Client: The target is a protostome ATP-dependent DNA helicase, possibly just one domain of it: MSVECRKSKKYYIDGVFDLCLKDEFAAFLLYEVLPGYYTFNKQNRSFQRRRRGTPVEGHPGIFHEHTLGRIYTIHPNNRECYHLRMLLNFVKGPTSFKTLKSMNGILYPTYQAACLALGLLEGDNHWSDTLIDARIK

The starting nanobody is: QVQLVESGGALVQPGGSLRLSCAASGFTVSDHTMRWYRQAPGKEREWVAGMASNSGITSYEDSVKGRFTISRDDARNTVYLQMNSLKPEDTAVYYCNVSLDGSYWGQGTQVTVSS

Structure prediction before any mutation:
Amino acid sequence: MSVECRKSKKYYIDGVFDLCLKDEFAAFLLYEVLPGYYTFNKQNRSFQRRRRGTPVEGHPGIFHEHTLGRIYTIHPNNRECYHLRMLLNFVKGPTSFKTLKSMNGILYPTYQAACLALGLLEGDNHWSDTLIDARIK
Amino acid sequence: QVQLVESGGALVQPGGSLRLSCAASGFTVSDHTMRWYRQAPGKEREWVAGMASNSGITSYEDSVKGRFTISRDDARNTVYLQMNSLKPEDTAVYYCNVSLDGSYWGQGTQVTVSS
Repeated sequence: MSVECRKSKKYYIDGVFDLCLKDEFAAFLLYEVLPGYYTFNKQNRSFQRRRRGTPVEGHPGIFHEHTLGRIYTIHPNNRECYHLRMLLNFVKGPTSFKTLKSMNGILYPTYQAACLALGLLEGDNHWSDTLIDARIK
Repeated sequence: QVQLVESGGALVQPGGSLRLSCAASGFTVSDHTMRWYRQAPGKEREWVAGMASNSGITSYEDSVKGRFTISRDDARNTVYLQMNSLKPEDTAVYYCNVSLDGSYWGQGTQVTVSS
């Protein structure tokens, strides 16, 4: 039986998806670098652009600052959750869990299949297997 | 060559409806997140609606929820914005947007809501 990925940070990740649907600059960013450009408001469950920091050339209204907050991420509870996390760290501007495993109009049946199609598994498989510490098979 | 061409903007009375079109070329609209923005005179451009690639998940700015609907026709490679119950505060130039290797915008189409 598969074990669902832990989603204790659902509001944050849903907020990232909404941000990427709305903000054209967010579409160029990996999930992990978003806090350098946006702040998360827990009350509104939404991201907003940082108002101070280094202006980004060519993108009026965008500022960059070293993040002071933590990045909420998917815990790699099993192989599918591990591959979902891998996609989250590779795909720019994610808008849903479904789009994370969709490439060039092709919806892959699993996150692992999407990772394989992107060539993400070729250099890191042994490290990936050793880093999963809460797997349930 | 990537190109976005908006059309359908008009002068309408409050409570009226319009359908905006964004004809795209140089890429497939269903493969990318498509967005509508608007800009009123003297104001910053603001996001109105977005539609995700493939899945078609939509999201809307709070002030247009329930009144505006983003949709697409994959066969015509075109994105639409159906605008109902229009208000004077909806008066703006409306832009279509996509993020590919850069951010691409159409020329905009003027919507004016006035009695």

Where do they meet?

Consultant: At a site spanning target residues C20 to F28 and T95 to G105. Binder R35 and Y37 hydrogen-bond to the backbone between target C20 and E24, while binder T33, W47 and S59 rest against target L21. Numbering is sequential along each chain, without an antibody scheme. All structures and binding effects here are a model's predictions, not measurements.

Client: Take R35L with S99K. Binder R35 bonds to the backbone of target C20 and L21 and lies against E24; binder S99 bonds to E24's backbone and meets F28. Does this mutant retain, exceed or fall short of the starting design's binding?

Consultant: It is predicted to fall far short, with no reliable placement on the target. Leucine cannot make arginine's hydrogen bonds, and lysine may crowd serine's space. Either could be responsible.

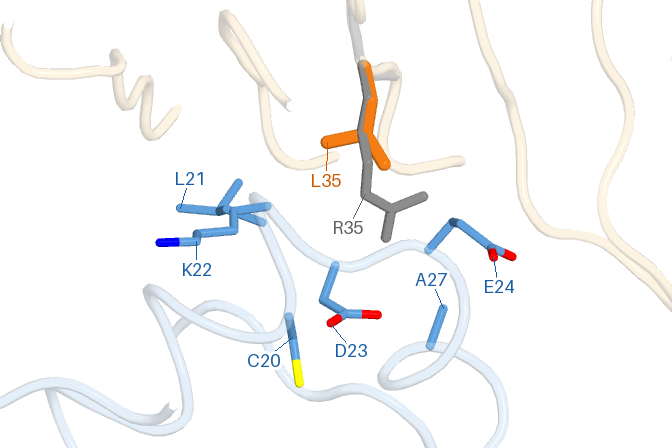
R35L, overlaid on the earlier pose near target C20, L21 and E24, with the old side chain gray, the new one orange and target residues blue. Only one of the repeated predictions is pictured each time, with dashes for its possible hydrogen bonds; the description keeps to bonds found in a majority of the models.

Client: What is your verdict on A52E with G102I? Binder A52 grazes target L21, T95 and T99, and binder G102 grazes F28.

Consultant: Favourable; predicted binding goes up, making this the incumbent. E52 hydrogen-bonds to target T95 and S96 and leans on T95 and T99, although binder W47 and S59 let go of L21. I102 stays marginal. A polar group reaching those hydroxyl-bearing residues plausibly helps, but neither substitution is isolated.

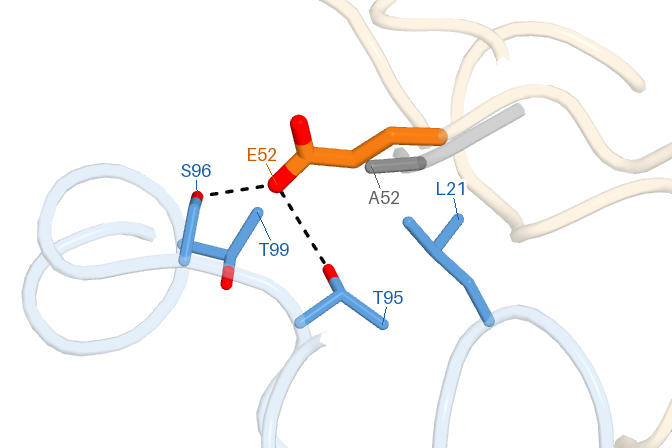
A52E beside target L21, T95, S96 and T99.

Client: Binder N97 only brushes target E24, and binder L100 only brushes F28. Is N97D with L100F an upgrade?

Consultant: No, it's a large predicted downgrade, with no trustworthy docking. Aspartate may repel E24, or phenylalanine may be too bulky beside F28.

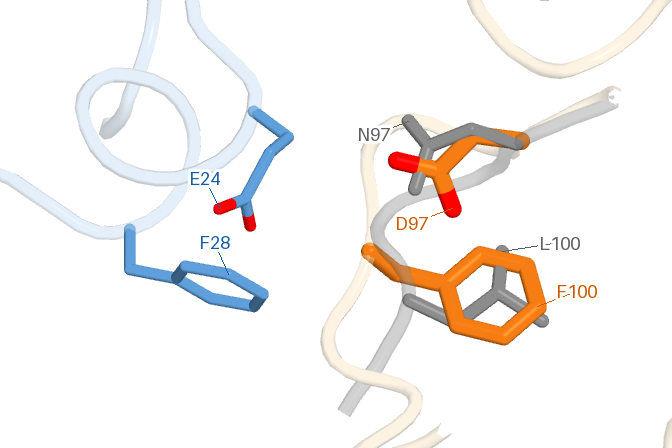
N97D and L100F, overlaid on the earlier pose near target E24 and F28.

Client: Binder S53 skims target T99, and binder I102 skims F28. How does S53Y with I102V compare with the incumbent?

Consultant: Its modelled binding falls short. Y53 settles against T99, V102 stays peripheral, binder N54 gains a hydrogen bond to target S102, and binder S59 returns to L21. Those added contacts don't explain the decline.

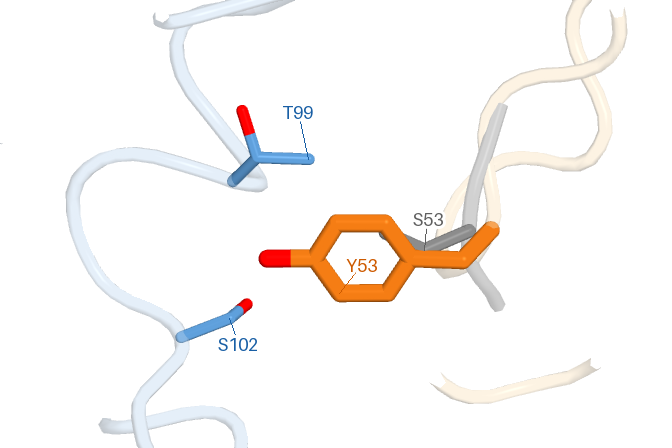
S53Y near target T99 and S102.

Client: And your verdict on E52N alone? Binder E52 bonds to target T95 and S96 and lies against T95 and T99.

Consultant: Favourable; computed binding rises, and this becomes the incumbent. N52 keeps the bond and packing with T95 but gives up S96 and T99, while binder S59 regains L21. A shorter, neutral amide may fit here without the cost of partly burying a charge.

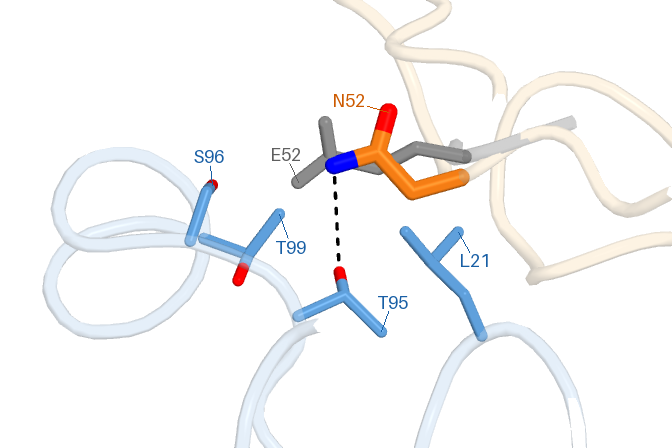
E52N among target L21, T95, S96 and T99.

Client: Binder T33 rests against target L21, and binder L100 hardly reaches F28. Is T33Y with L100I an upgrade?

Consultant: No, the model makes it a downgrade. Y33 bonds to L21's backbone and contacts L21 and T95, and binder W47 recovers L21, while I100 remains marginal. However, binder R35 loses its packing against E24, Y37 loses its bond there, and N52's packing shifts from T95 to T99. The large ring may displace its neighbours, though L100I could contribute.

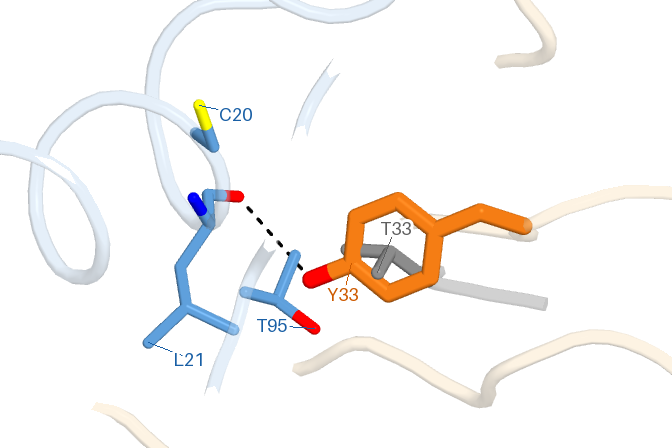
T33Y beside target C20, L21 and T95.

Client: Binder N54 has no consistent partner on the target. Does N54V retain, exceed or fall short of the incumbent's binding?

Consultant: It is expected to retain it, and the incumbent stays. V54 just grazes target S102, probably too lightly to matter.

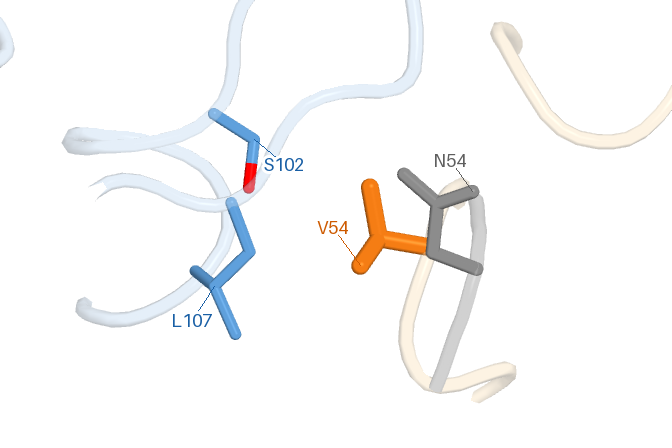
N54V near target S102 and L107.

Client: What about N54V together with S55E? Binder N54 is still unengaged, and S55 just reaches target K98.

Consultant: Favourable; predicted binding goes up, and both substitutions enter the incumbent. E55 hydrogen-bonds to target S96 and lies along K98, while V54 now nestles against K98 and T99. Binder S59 leaves L21. Since N54V alone is neutral, S55E appears decisive, perhaps in cooperation with the valine. Its negative charge should suit the lysine, and it may hold the loop where valine can pack.

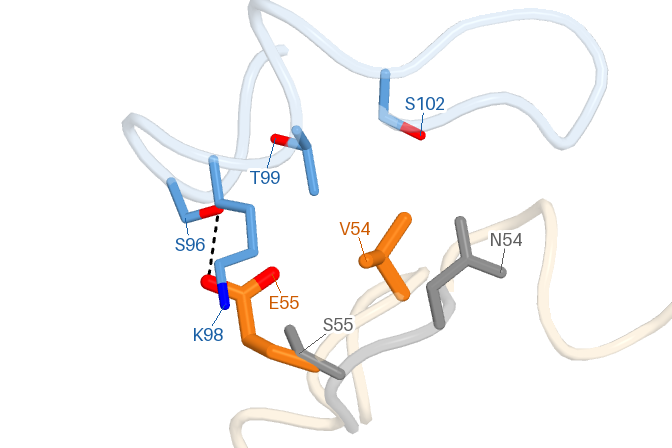
N54V and S55E against target S96, K98, T99 and S102.

Client: In this incumbent, binder N52 bonds to target T95 and contacts L21 and T95, while E55 bonds to S96 and contacts K98. Is N52A with E55S an upgrade?

Consultant: No, it's a steep predicted downgrade. A52 scarcely reaches L21 or T95. S55 still meets K98 but lacks the S96 bond, and V54 comes away from K98 and T99. That suggests the polar side chains hold the CDR2 loop in place, though their shares can't be separated.

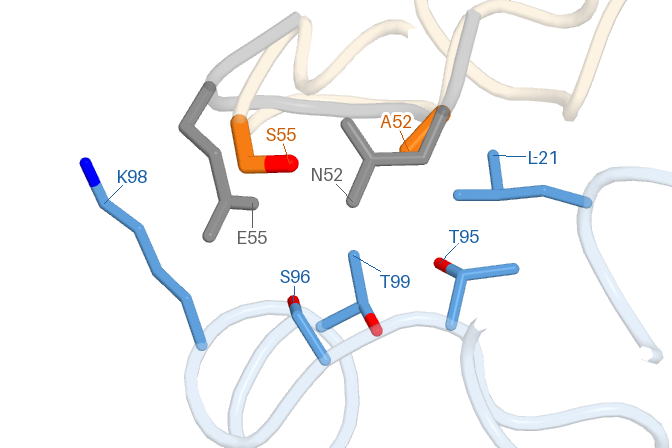
N52A and E55S near target L21, T95, S96, K98 and T99.

Client: Consider N52P with S99L. Binder N52 holds target T95 and touches L21; binder S99 bonds to E24's backbone and meets F28. Where does that leave binding?

Consultant: Far short of the incumbent in the prediction, with no convincing complex. Both side chains lose their ability to hydrogen-bond. Proline might also distort CDR2, and leucine might crowd F28.

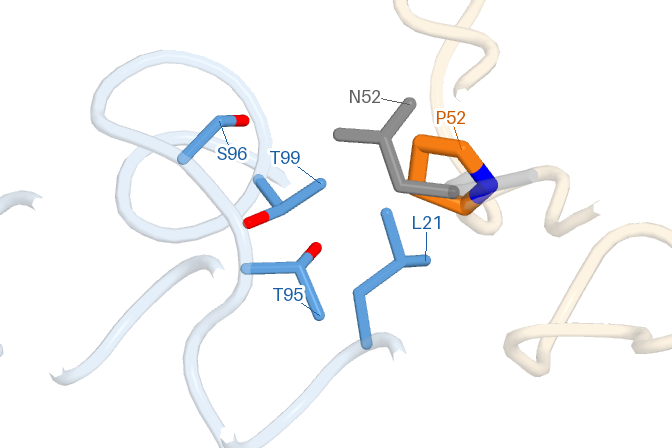
N52P near target L21, T95, S96 and T99.

Client: What verdict would you give R35I with V54Y? Binder R35 grips the backbone of target C20 and L21, and V54 sits against K98 and T99.

Consultant: Strongly unfavourable; expected binding drops, and the model can't place the binder with confidence. Isoleucine cannot replace arginine's backbone bonds, which seems the likelier cause, although tyrosine may also be too large.

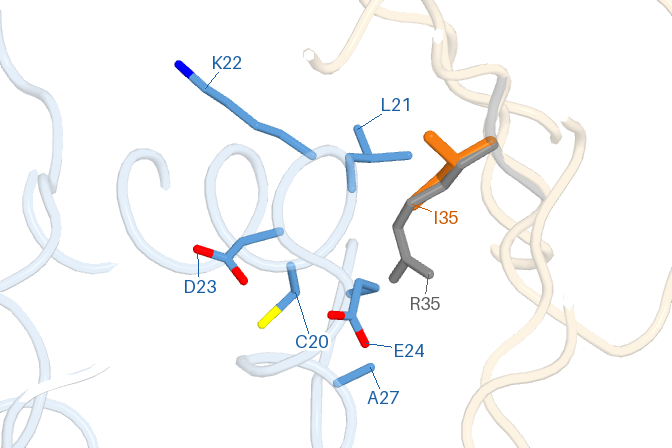
R35I, overlaid on the earlier pose near target C20, L21 and E24.

Client: Binder T33 still rests against target L21. Is T33L an upgrade?

Consultant: No, it's a computed downgrade. L33 keeps that contact, binder S59 joins it, and Y37 gains packing with E24. But binder N52 loses L21, and binder S99 loses its bond to E24's backbone. The bigger side chain seems to nudge the interface out of alignment.

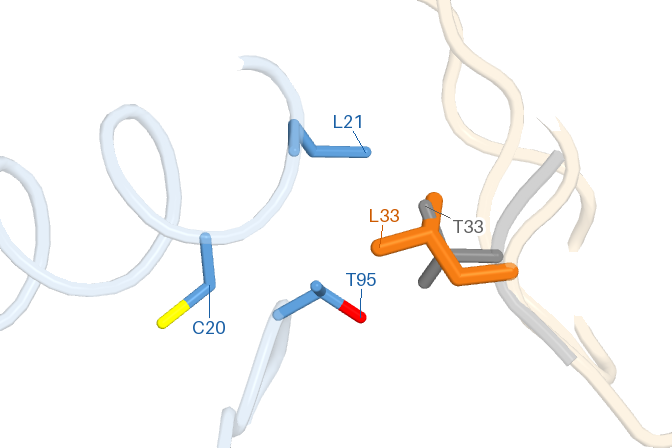
T33L beside target C20, L21 and T95.

Client: Try R35L with V54A, replacing the binder residues that bond to target C20 and L21 and lean on K98 and T99. Does it keep the incumbent's binding?

Consultant: It is predicted to fall far short. The binder adopts a different pose, with L35 only skimming target P109, A113 and L116, and A54 finding no lasting partner. Losing the arginine plausibly frees it from the original site, though the smaller alanine may contribute.

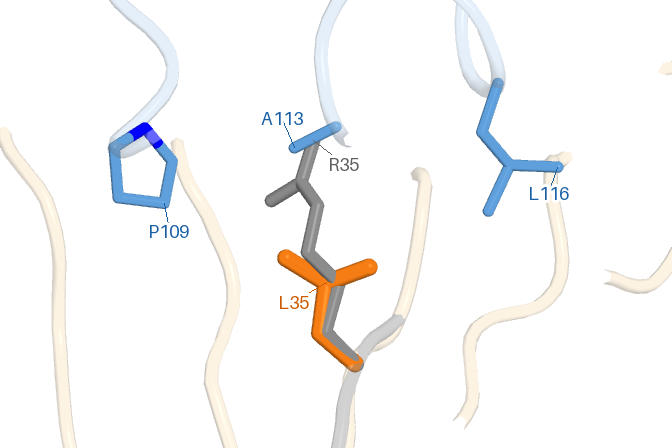
R35L near target P109, A113 and L116, with the old binder overlaid on the new pose.

Client: Your verdict on V54T with I102T? Binder V54 contacts target K98 and T99, whereas binder I102 hardly meets F28.

Consultant: Neutral; modelled binding is about flat, so the incumbent stands. T54 only brushes target K98 and S102, binder T102 stays marginal, and binder S59 gains a hydrogen bond to target D18. That bond may offset the looser packing, or these positions may simply tolerate threonine.

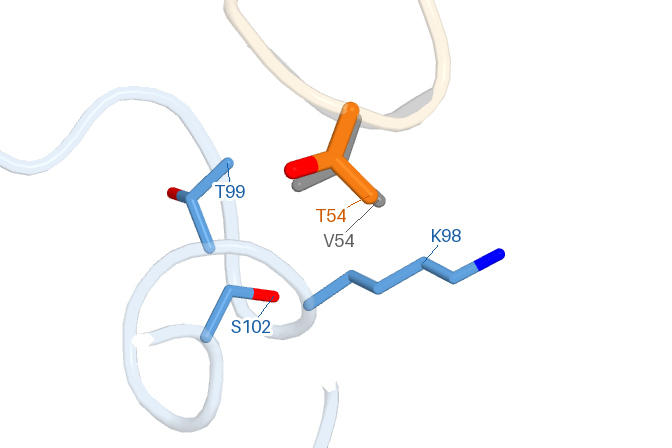
V54T near target K98, T99 and S102.

Client: Is T33R with V54I an upgrade? Binder T33 meets target L21, and V54 meets K98 and T99.

Consultant: No, it's a predicted downgrade. R33 bonds to the backbone of target C20 and G93 and contacts A27, and binder S59 bonds to D18. I54 merely grazes target S102 and G105. As with T33L, binder N52 loses L21 and S99 loses its E24 bond, which points to crowding at position 33, without excluding V54I.

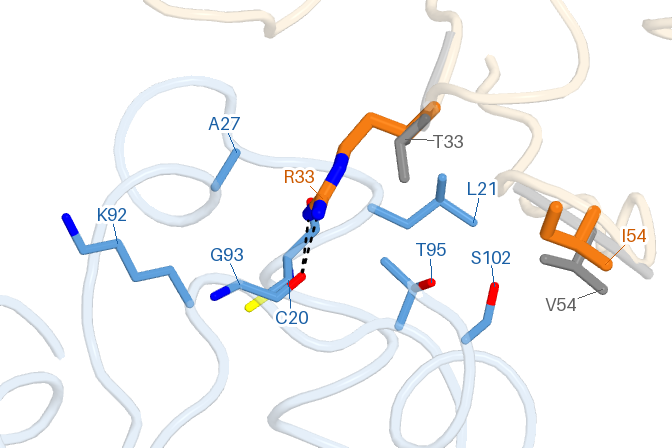
T33R and V54I near target C20, L21, A27, G93 and S102.

Client: Binder D31 lightly touches target G105, and R35 bonds to the backbone of C20 and L21. Does D31Y with R35H retain, exceed or fall short of the incumbent's binding?

Consultant: It falls far short in the model, which finds no dependable arrangement. Histidine can hydrogen-bond but probably lacks arginine's reach, and it is mostly uncharged beside acidic E24. The tyrosine's effect is unresolved.

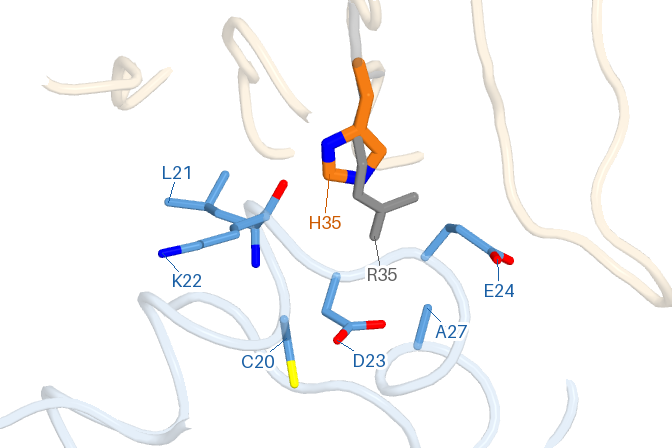
R35H, overlaid on the earlier pose near target C20, L21 and E24.

Client: Which design is best overall?

Consultant: The one carrying A52N, N54V, S55E and G102I. It has a confidently modelled interface and is predicted to bind far better than the start: QVQLVESGGALVQPGGSLRLSCAASGFTVSDHTMRWYRQAPGKEREWVAGMNSVEGITSYEDSVKGRFTISRDDARNTVYLQMNSLKPEDTAVYYCNVSLDISYWGQGTQVTVSS

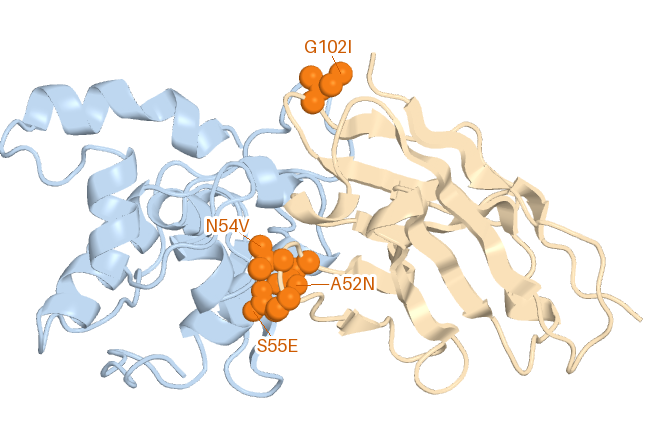
The final complex, with the target pale blue, the binder pale orange and side chains that differ from the start as orange spheres.

Client: So what does this target want from a binder?

Consultant: The predictions favour hydrogen bonds to the backbone from target C20 to E24, supplied by binder R35, Y37 and S99. Binder W47 rests against target K22, S103 bonds to E24 and meets F28, and W105 lies against E24. Keep arginine at 35 and serine at 99: every mutant replacing either fares far worse in the model, although each carries another substitution too.

On CDR2, the predictions favour a compact, neutral hydrogen-bonding residue at 52 for target T95, and glutamate at 55 for S96 and K98. A modest side chain at 54 suits K98 and T99, with valine or threonine acceptable. Binder position 102 appears permissive.

Keep binder 33 small, since tyrosine, leucine and arginine all accompany weaker predicted binding, and be wary of combining an acid at 97 with a bulky ring at 100. Above all, avoid gaining new contacts at the expense of the backbone bonds around target C20 to E24.